Mutations in a nanobody directed at a betaproteobacterial RNA-binding protein

The nanobody was modelled over a patch of an RNA-binding protein from Betaproteobacteria where helices, strands and connecting loops meet. This surface mixes aliphatic side chains with threonines, glycines and acidic residues. All structures and binding changes described here were predicted by computation, and none was measured.

Target sequence: MSPIPATPFALRGEHITLDALLKATGLAGSGGEAKMLIQDGQVQVNGSPETRRGRKLRAGDEVVLGTARVLLQAGPAA

Starting nanobody: QVQLQESGGGLVQAGGSLRLSCAASGSISSDYIWGWYRQAPGKQREFVAISLGDITLYAGSVKGRFTISRDNAKNTVYLQMNSLEPEDTAVYYCNVRNIFLNYWGQGTQVTVSA

Here is the predicted structure of the unmutated complex.
Amino acid sequence: MSPIPATPFALRGEHITLDALLKATGLAGSGGEAKMLIQDGQVQVNGSPETRRGRKLRAGDEVVLGTARVLLQAGPAA
Amino acid sequence: QVQLQESGGGLVQAGGSLRLSCAASGSISSDYIWGWYRQAPGKQREFVAISLGDITLYAGSVKGRFTISRDNAKNTVYLQMNSLEPEDTAVYYCNVRNIFLNYWGQGTQVTVSA
């Protein structure tokens, strides 16, 4: 079975925290929901479960929740 | 593009049960996130439950009493609410979302009397 295509997410700066990414993409409806998903081990970063809501994500990182896949990309230069 | 219709709300005595339904019009794939949220008067809208694939999550205040389920053939999500308490009184909203789309229903009132 082919992997689900990744949705690109362009960073505004050098990084975004995992909980902020889930909120910005709409994968979590609130900060509390994001915290619960992350701390319950439902979110993978680069193929491994990540339980730290403040995990910094940078260009090239991949986030998976359920069937959703997000690829972080560098944004425009500051 | 997608419309959500909640049903099943109403007035119930404490200890009772209700089953909420949320039917979606249009095509919804099984990989959308389905959720129930609620808002009591004077409070912020709060998370109740979500379903995404095999993942289910519940707010601590409803865990063990509420069960989210869905019937993909009917494009419908359910919230079975057991052992209802007056503190569960709220408008319950259905939500369907993914990275691109975020749809809300109009809400259904649930009132639990002492």

Numbering is sequential along each chain, not by an antibody scheme. At the start, the binder's CDR1 lay against target L27 and T67, CDR2 against E33, M36, L37, Q42, L65 and G66, and CDR3 against T7, G26, L27 and E33. The binder's framework residues Y37 and F47 also met target E33. All mutations were in the binder, and each variant was built on and compared with the best design so far, called the template.

1. L57N+F100L changed a CDR2 leucine resting on target M36 and L37 and a CDR3 phenylalanine resting on target T7. The pair was predicted to be damaging and was dropped. No reliable binding pose emerged. A polar amide probably suits the nonpolar M36 and L37 poorly, although loss of the aromatic ring may also have contributed.

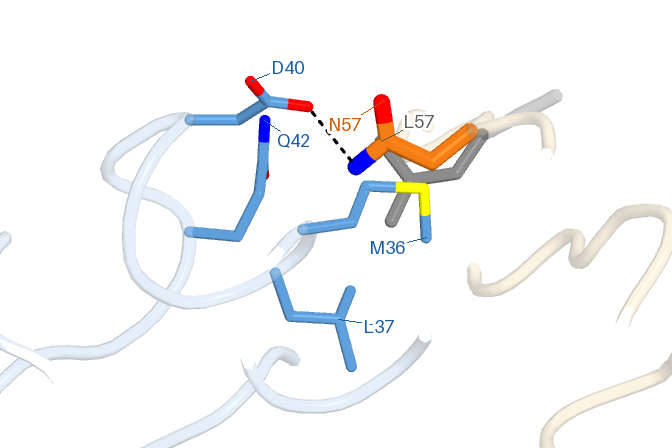
L57N near target M36, L37, D40 and Q42, with the old side chain in gray, the new one in orange and target residues in blue. These views use one predicted model apiece and draw its polar contacts as dashes; the description keeps to bonds found in a majority of the models.

2. I33V+I55V shortened a CDR1 isoleucine touching target L27 and a CDR2 isoleucine touching target Q42. Computed binding went up, and this became the template. V33 kept its contact, V55 lay against target L65 and G66, and the binder's T56 backbone gained a hydrogen bond to target Q42. Binder Y37 and L57 now packed against target E33 while I50 left it, and R97 and I99 lost contacts with target L27. The smaller side chains may have let the binder settle differently, but their effects were not separated.

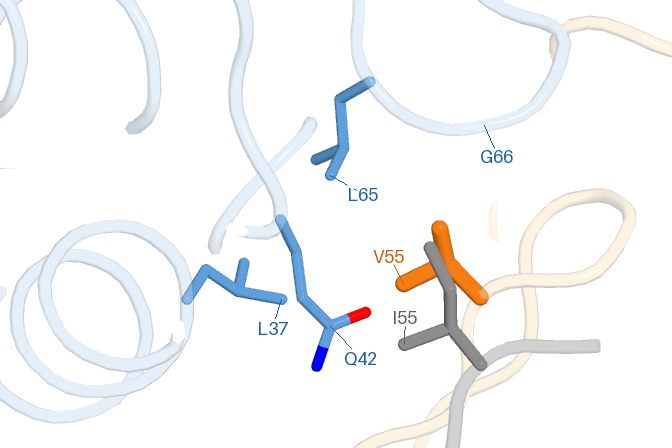
I55V with target L37, Q42, L65 and G66.

3. L52F+Y58R replaced a CDR2 leucine packed against target L65 and a tyrosine that only grazed target M36. The variant came out far behind in the prediction and was discarded. It could not be placed on the target with confidence. The phenyl ring may have been too bulky beside L65, though the new charge could also have been responsible.

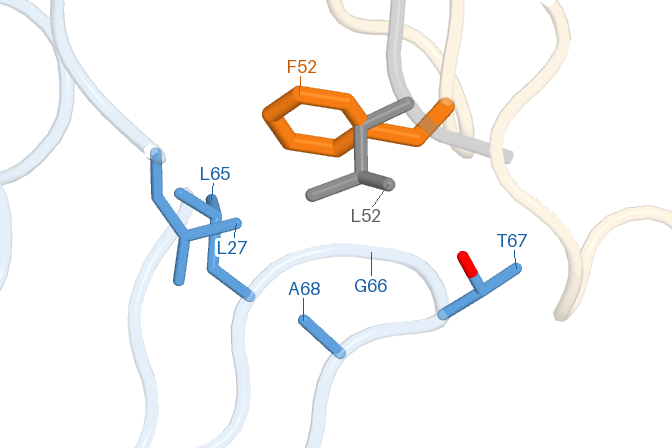
L52F with target L27, L65, G66, T67 and A68.

4. I99M altered a CDR3 residue that packed against target T7 and T25 and shared a backbone hydrogen bond with T25. The mutation was predicted to be advantageous and was carried forward. Methionine made the same contacts, so these did not explain the gain. Its longer, flexible side chain may simply fit the site better.

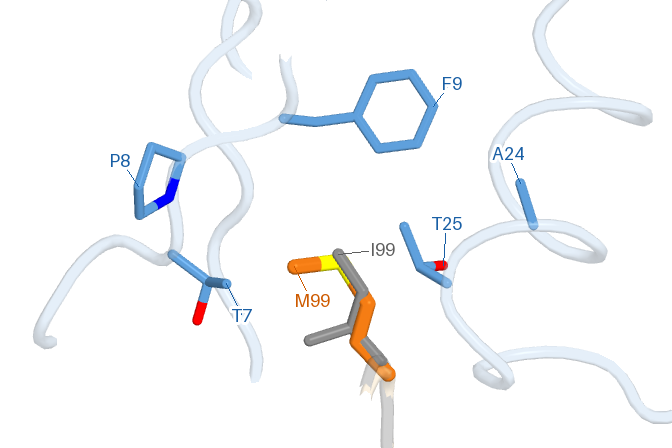
I99M with target T7, P8, F9, A24 and T25.

5. S30M lengthened a CDR1 residue whose backbone was hydrogen-bonded to target T67. Computed binding was essentially unchanged, and the template stayed as it was. Methionine kept the bond, as expected of a main-chain interaction, and added no contact.

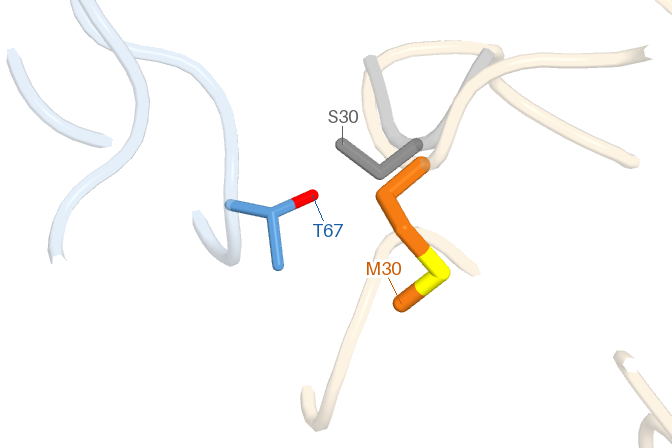
S30M beside target T67.

6. D31T+W34M changed two CDR1 residues, an aspartate at the edge of contact with target T67 and a tryptophan with no lasting target contact. The variant came out ahead in the prediction and replaced the template. T31 packed against target T67, while M34 stayed out of the interface. Exchanging a charge for a small, partly nonpolar side chain may have helped, as may an indirect effect of M34.

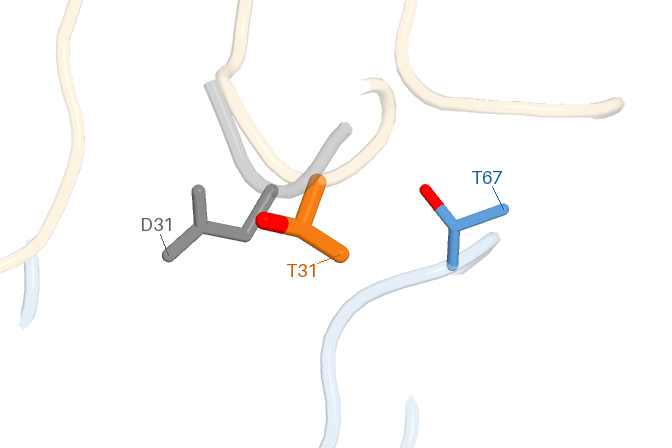
D31T beside target T67.

7. L52M+V55D altered the CDR2 leucine on target L65 and the valine on target Q42, L65 and G66. The pair was predicted to be severely damaging and was not kept. The model found no dependable pose. Burying a carboxylate against L65 would be costly, which makes V55D a plausible cause, but L52M could not be excluded.

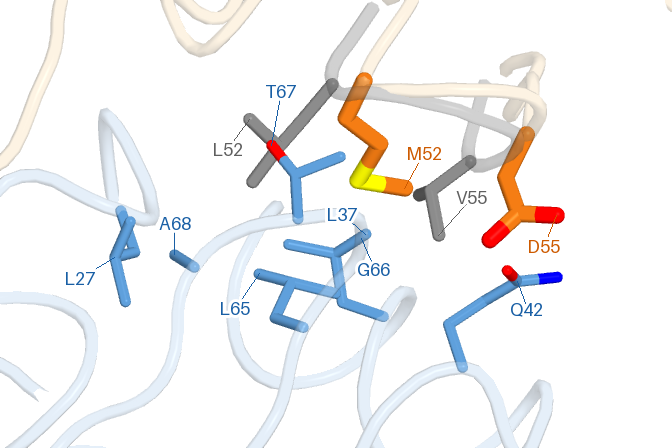
L52M+V55D with target L37, Q42, L65, G66 and T67.

8. S30F+I50L replaced the serine bonded through its backbone to target T67 and a CDR2 isoleucine packed against target L37. The combination was predicted to be tolerated, with no clear gain, and was not adopted. F30 kept the bond and packed against target I4 and T67, whereas L50 left L37 and only brushed target L27 and E33. Binder M99 moved from target T7 to F9. The gained and lost packing may have cancelled out.

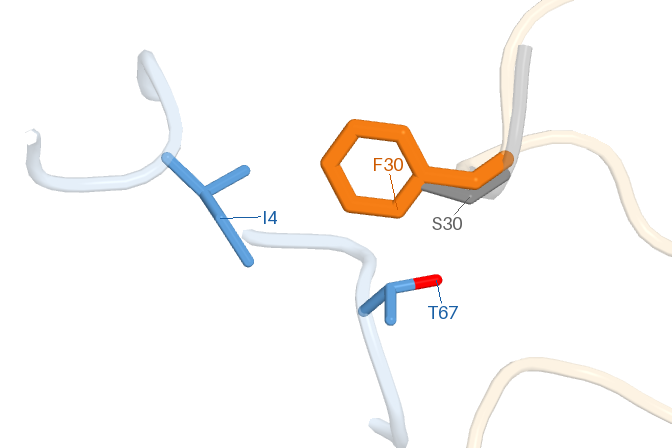
S30F with target I4 and T67.

9. V55G+M99I removed the side chain lying on target Q42, L65 and G66 and reverted the methionine on target T7 and T25. Computed binding went down sharply, and the template was retained. No convincing complex formed. Earlier designs had docked with I99, so the likelier cause was glycine, which offers no side-chain packing and may loosen CDR2.

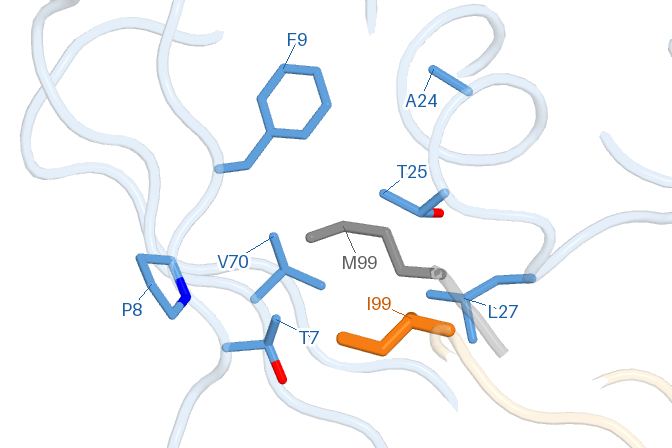
M99I with target T7, F9, T25, L27 and V70.

10. I50L+R97W changed the isoleucine on target L37 and a CDR3 arginine. The arginine formed a salt bridge with target E33, packed against target G26 and hydrogen-bonded to its backbone. The variant fell far behind in the prediction and was set aside. Its pose was uncertain. Since I50L had been accommodated in variant 8, suspicion fell on the tryptophan, which is bulky and cannot pair with the charge of E33.

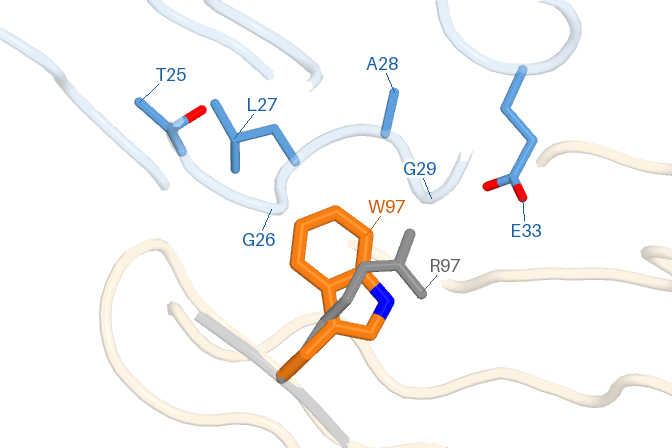
R97W, superimposed on the template's pose, with target G26, L27, A28, G29 and E33.

11. S30M+L101N combined methionine in place of the serine bonded to target T67 with a change to a CDR3 leucine that had no persistent target contact. The pair was predicted to be advantageous and became the template. M30 kept the backbone bond and now also packed against T67, binder M99 gained target F9, and N101 remained outside the interface. S30M alone had been neutral on an earlier template, so the gain may have depended on N101 or on the intervening CDR1 mutations.

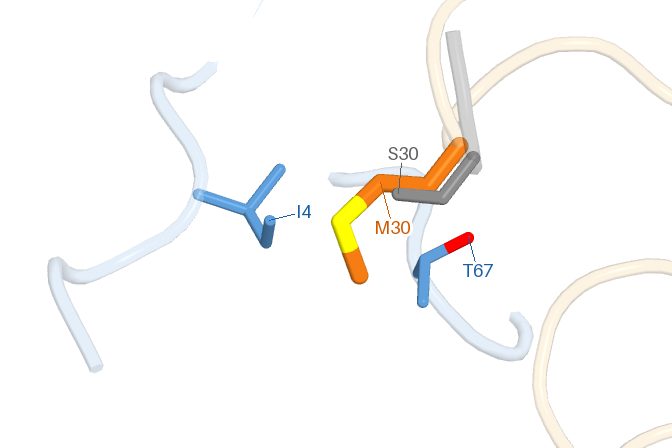
S30M with target I4 and T67.

12. G53Y+R97H replaced a CDR2 glycine that skimmed target T67 and the arginine engaging target G26 and E33. Computed binding dropped steeply, and neither mutation was kept. The prediction gave no trustworthy pose. Histidine is shorter than arginine and mostly neutral, so it probably could not sustain the salt bridge, and tyrosine may have crowded the CDR2 turn.

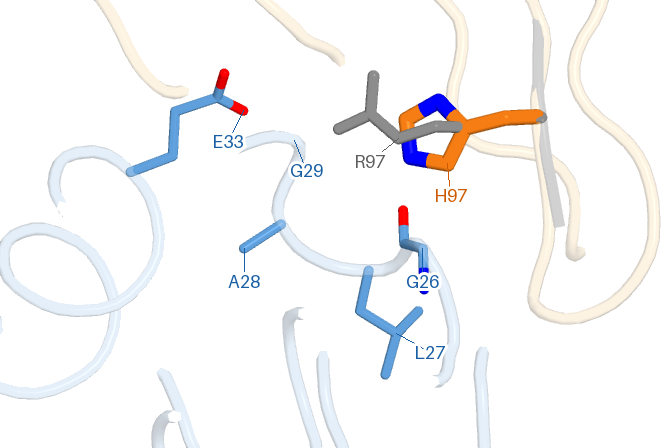
R97H, superimposed on the template's pose, with target G26, L27, A28, G29 and E33.

13. M30S+M99I reverted the methionine on target T67 and the methionine on target T7, F9 and T25. The variant came out behind in the prediction, so both methionines stayed. The backbone hydrogen bonds survived, but S30 no longer packed against T67 and I99 did not reach F9. The longer side chains therefore appeared to add useful packing, in agreement with variant 4 for position 99.

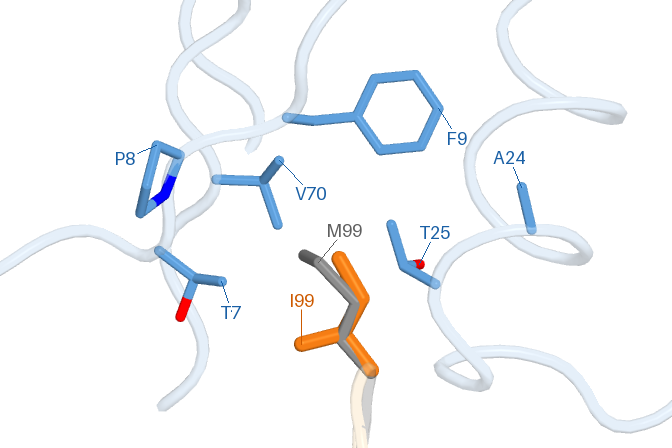
M99I with target T7, P8, F9, T25 and V70.

14. D54N+N98Y changed two residues with only marginal contacts, the first in CDR2 with target G66 and the second in CDR3 with target T25 and G26. The pair was predicted to be damaging and was dropped. N54 remained marginal, while Y98 hydrogen-bonded to target T7 and packed against T7, L27 and A68. Binder T31 also gained target A68, but M99 lost target F9 and F100 lost target T7. The tyrosine may have displaced its neighbours from better contacts, although the lost charge at position 54 could also have mattered.

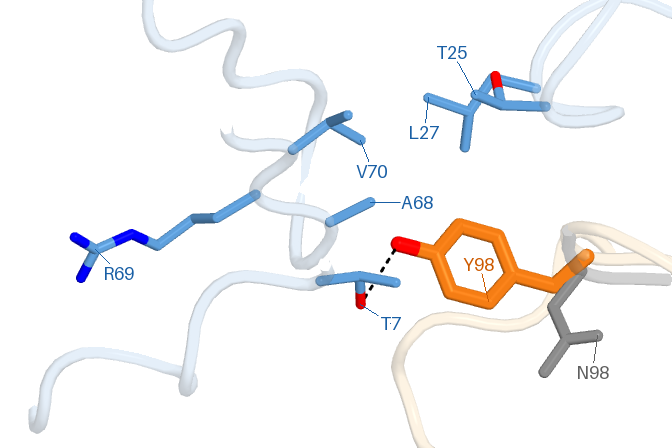
N98Y with target T7, T25, L27 and A68.

15. G53S+T56N altered the glycine next to target T67 and the CDR2 threonine whose backbone bonded to target Q42. Computed binding went down by a large margin, and the template stood. S53 only grazed target G66 and T67, and N56 had no stable contact. Binder M30 lost both its bond and its packing with target T67, and V55 came off target L65. These scattered losses suggested that a change in CDR2 shape had shifted the binder.

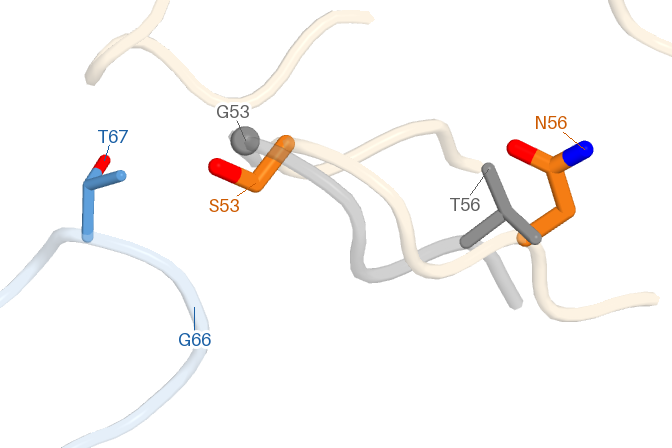
G53S+T56N with target G66 and T67.

16. M30Q+L57I replaced the methionine on target T67 and the leucine on target E33, M36 and L37. The variant finished behind the template in the prediction and was not pursued. Both new residues kept the contacts of the old ones, but the binder's T56 backbone lost its hydrogen bond to target Q42. Branching close to the main chain at I57 may have disturbed this adjacent bond, though the more polar Q30 was not ruled out.

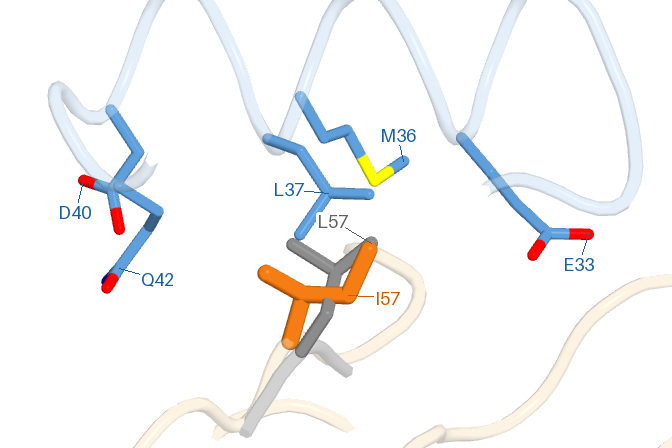
L57I with target E33, M36, L37 and Q42.

17. L52K+N98S changed the leucine packed against target L65 and the asparagine lightly touching target T25 and G26. The pair was predicted to be strongly damaging and was discarded. No pose could be assigned reliably. A lysine charge would be poorly accommodated against L65, and every variant replacing L52 had lost its pose, although each carried a second mutation.

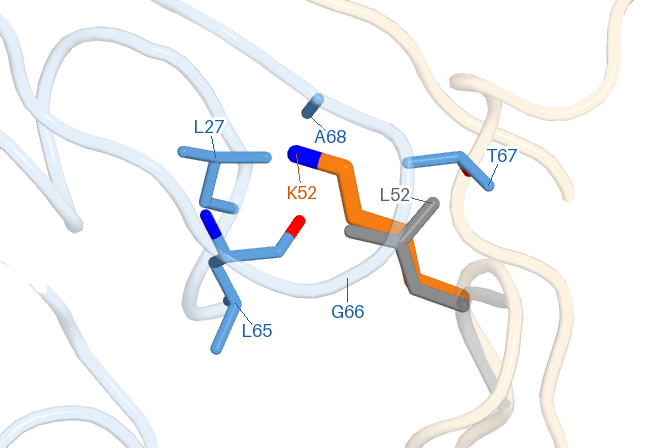
L52K, superimposed on the template's pose, with target L27, L65, G66, T67 and A68.

18. G53K+L57I replaced the glycine bordering target T67 and the leucine on target E33, M36 and L37. The variant came out far behind in the prediction and was not adopted. The complex had no well-defined arrangement. L57I had retained a pose in variant 16, which pointed to the lysine. Together with variants 12 and 15, this suggested that the turn needs glycine's small size or backbone freedom.

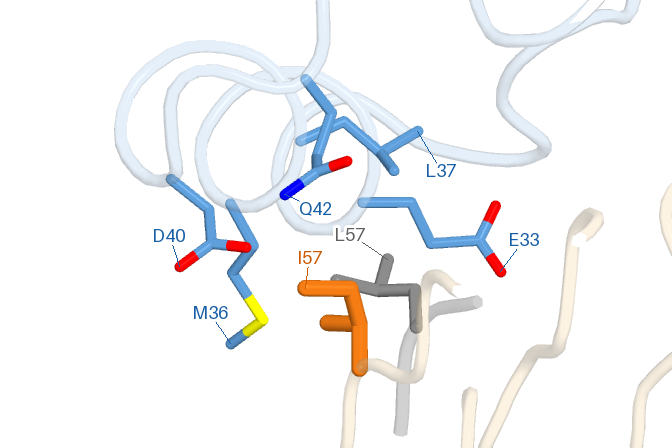
L57I with target E33, M36, L37, D40 and Q42.

19. R97N+N98K changed the arginine engaging target G26 and E33 and the adjacent asparagine near target T25 and G26. Computed binding fell heavily, leaving the template in place. Again the pose was unreliable. Asparagine cannot form the salt bridge, and a positive charge moved along the loop by one residue apparently could not substitute for it.

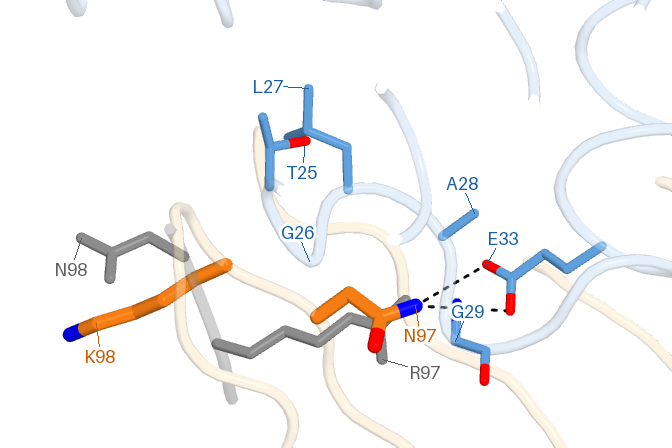
R97N+N98K with target T25, G26, L27, G29 and E33.

The best design was variant 11, which carried S30M+D31T+I33V+W34M+I55V+I99M+L101N. It came out far ahead of the starting nanobody in the prediction, with a confidently modelled interface.

Final nanobody: QVQLQESGGGLVQAGGSLRLSCAASGSISMTYVMGWYRQAPGKQREFVAISLGDVTLYAGSVKGRFTISRDNAKNTVYLQMNSLEPEDTAVYYCNVRNMFNNYWGQGTQVTVSA

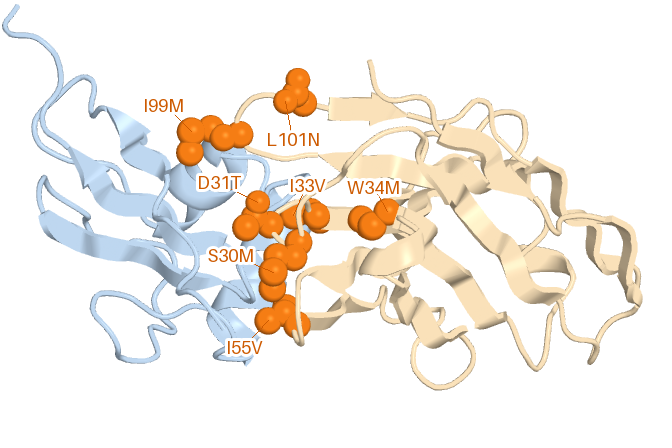
The whole final complex, with the target in pale blue, the binder in pale orange and side chains that differ from the start as orange spheres.

Against this target, the predictions favored a charged anchor surrounded by mostly nonpolar packing. The anchor was binder R97, paired with target E33 and bonded to the G26 backbone, with binder Y37 and F47 also meeting E33. Medium-sized aliphatic side chains suited the neighbouring surface: binder V33 on target L27, I50 and L57 around target M36 and L37, and L52 and V55 on target L65. A flexible methionine at binder position 99 was preferred over isoleucine against target T7, F9 and T25, with F100 alongside on T7. Backbone hydrogen bonds from binder positions 30, 56 and 99 to target T67, Q42 and T25 completed the interface, and position 30 accepted several side chains.

The predictions disfavored variants that replaced R97, G53 or L52, put a charge or glycine at position 55, or put asparagine or isoleucine at position 57. They also disfavored the variant in which a bulky residue at position 98 gained contacts while its neighbours lost theirs. These cautions all came from paired mutations, so the role of each single position remained an inference.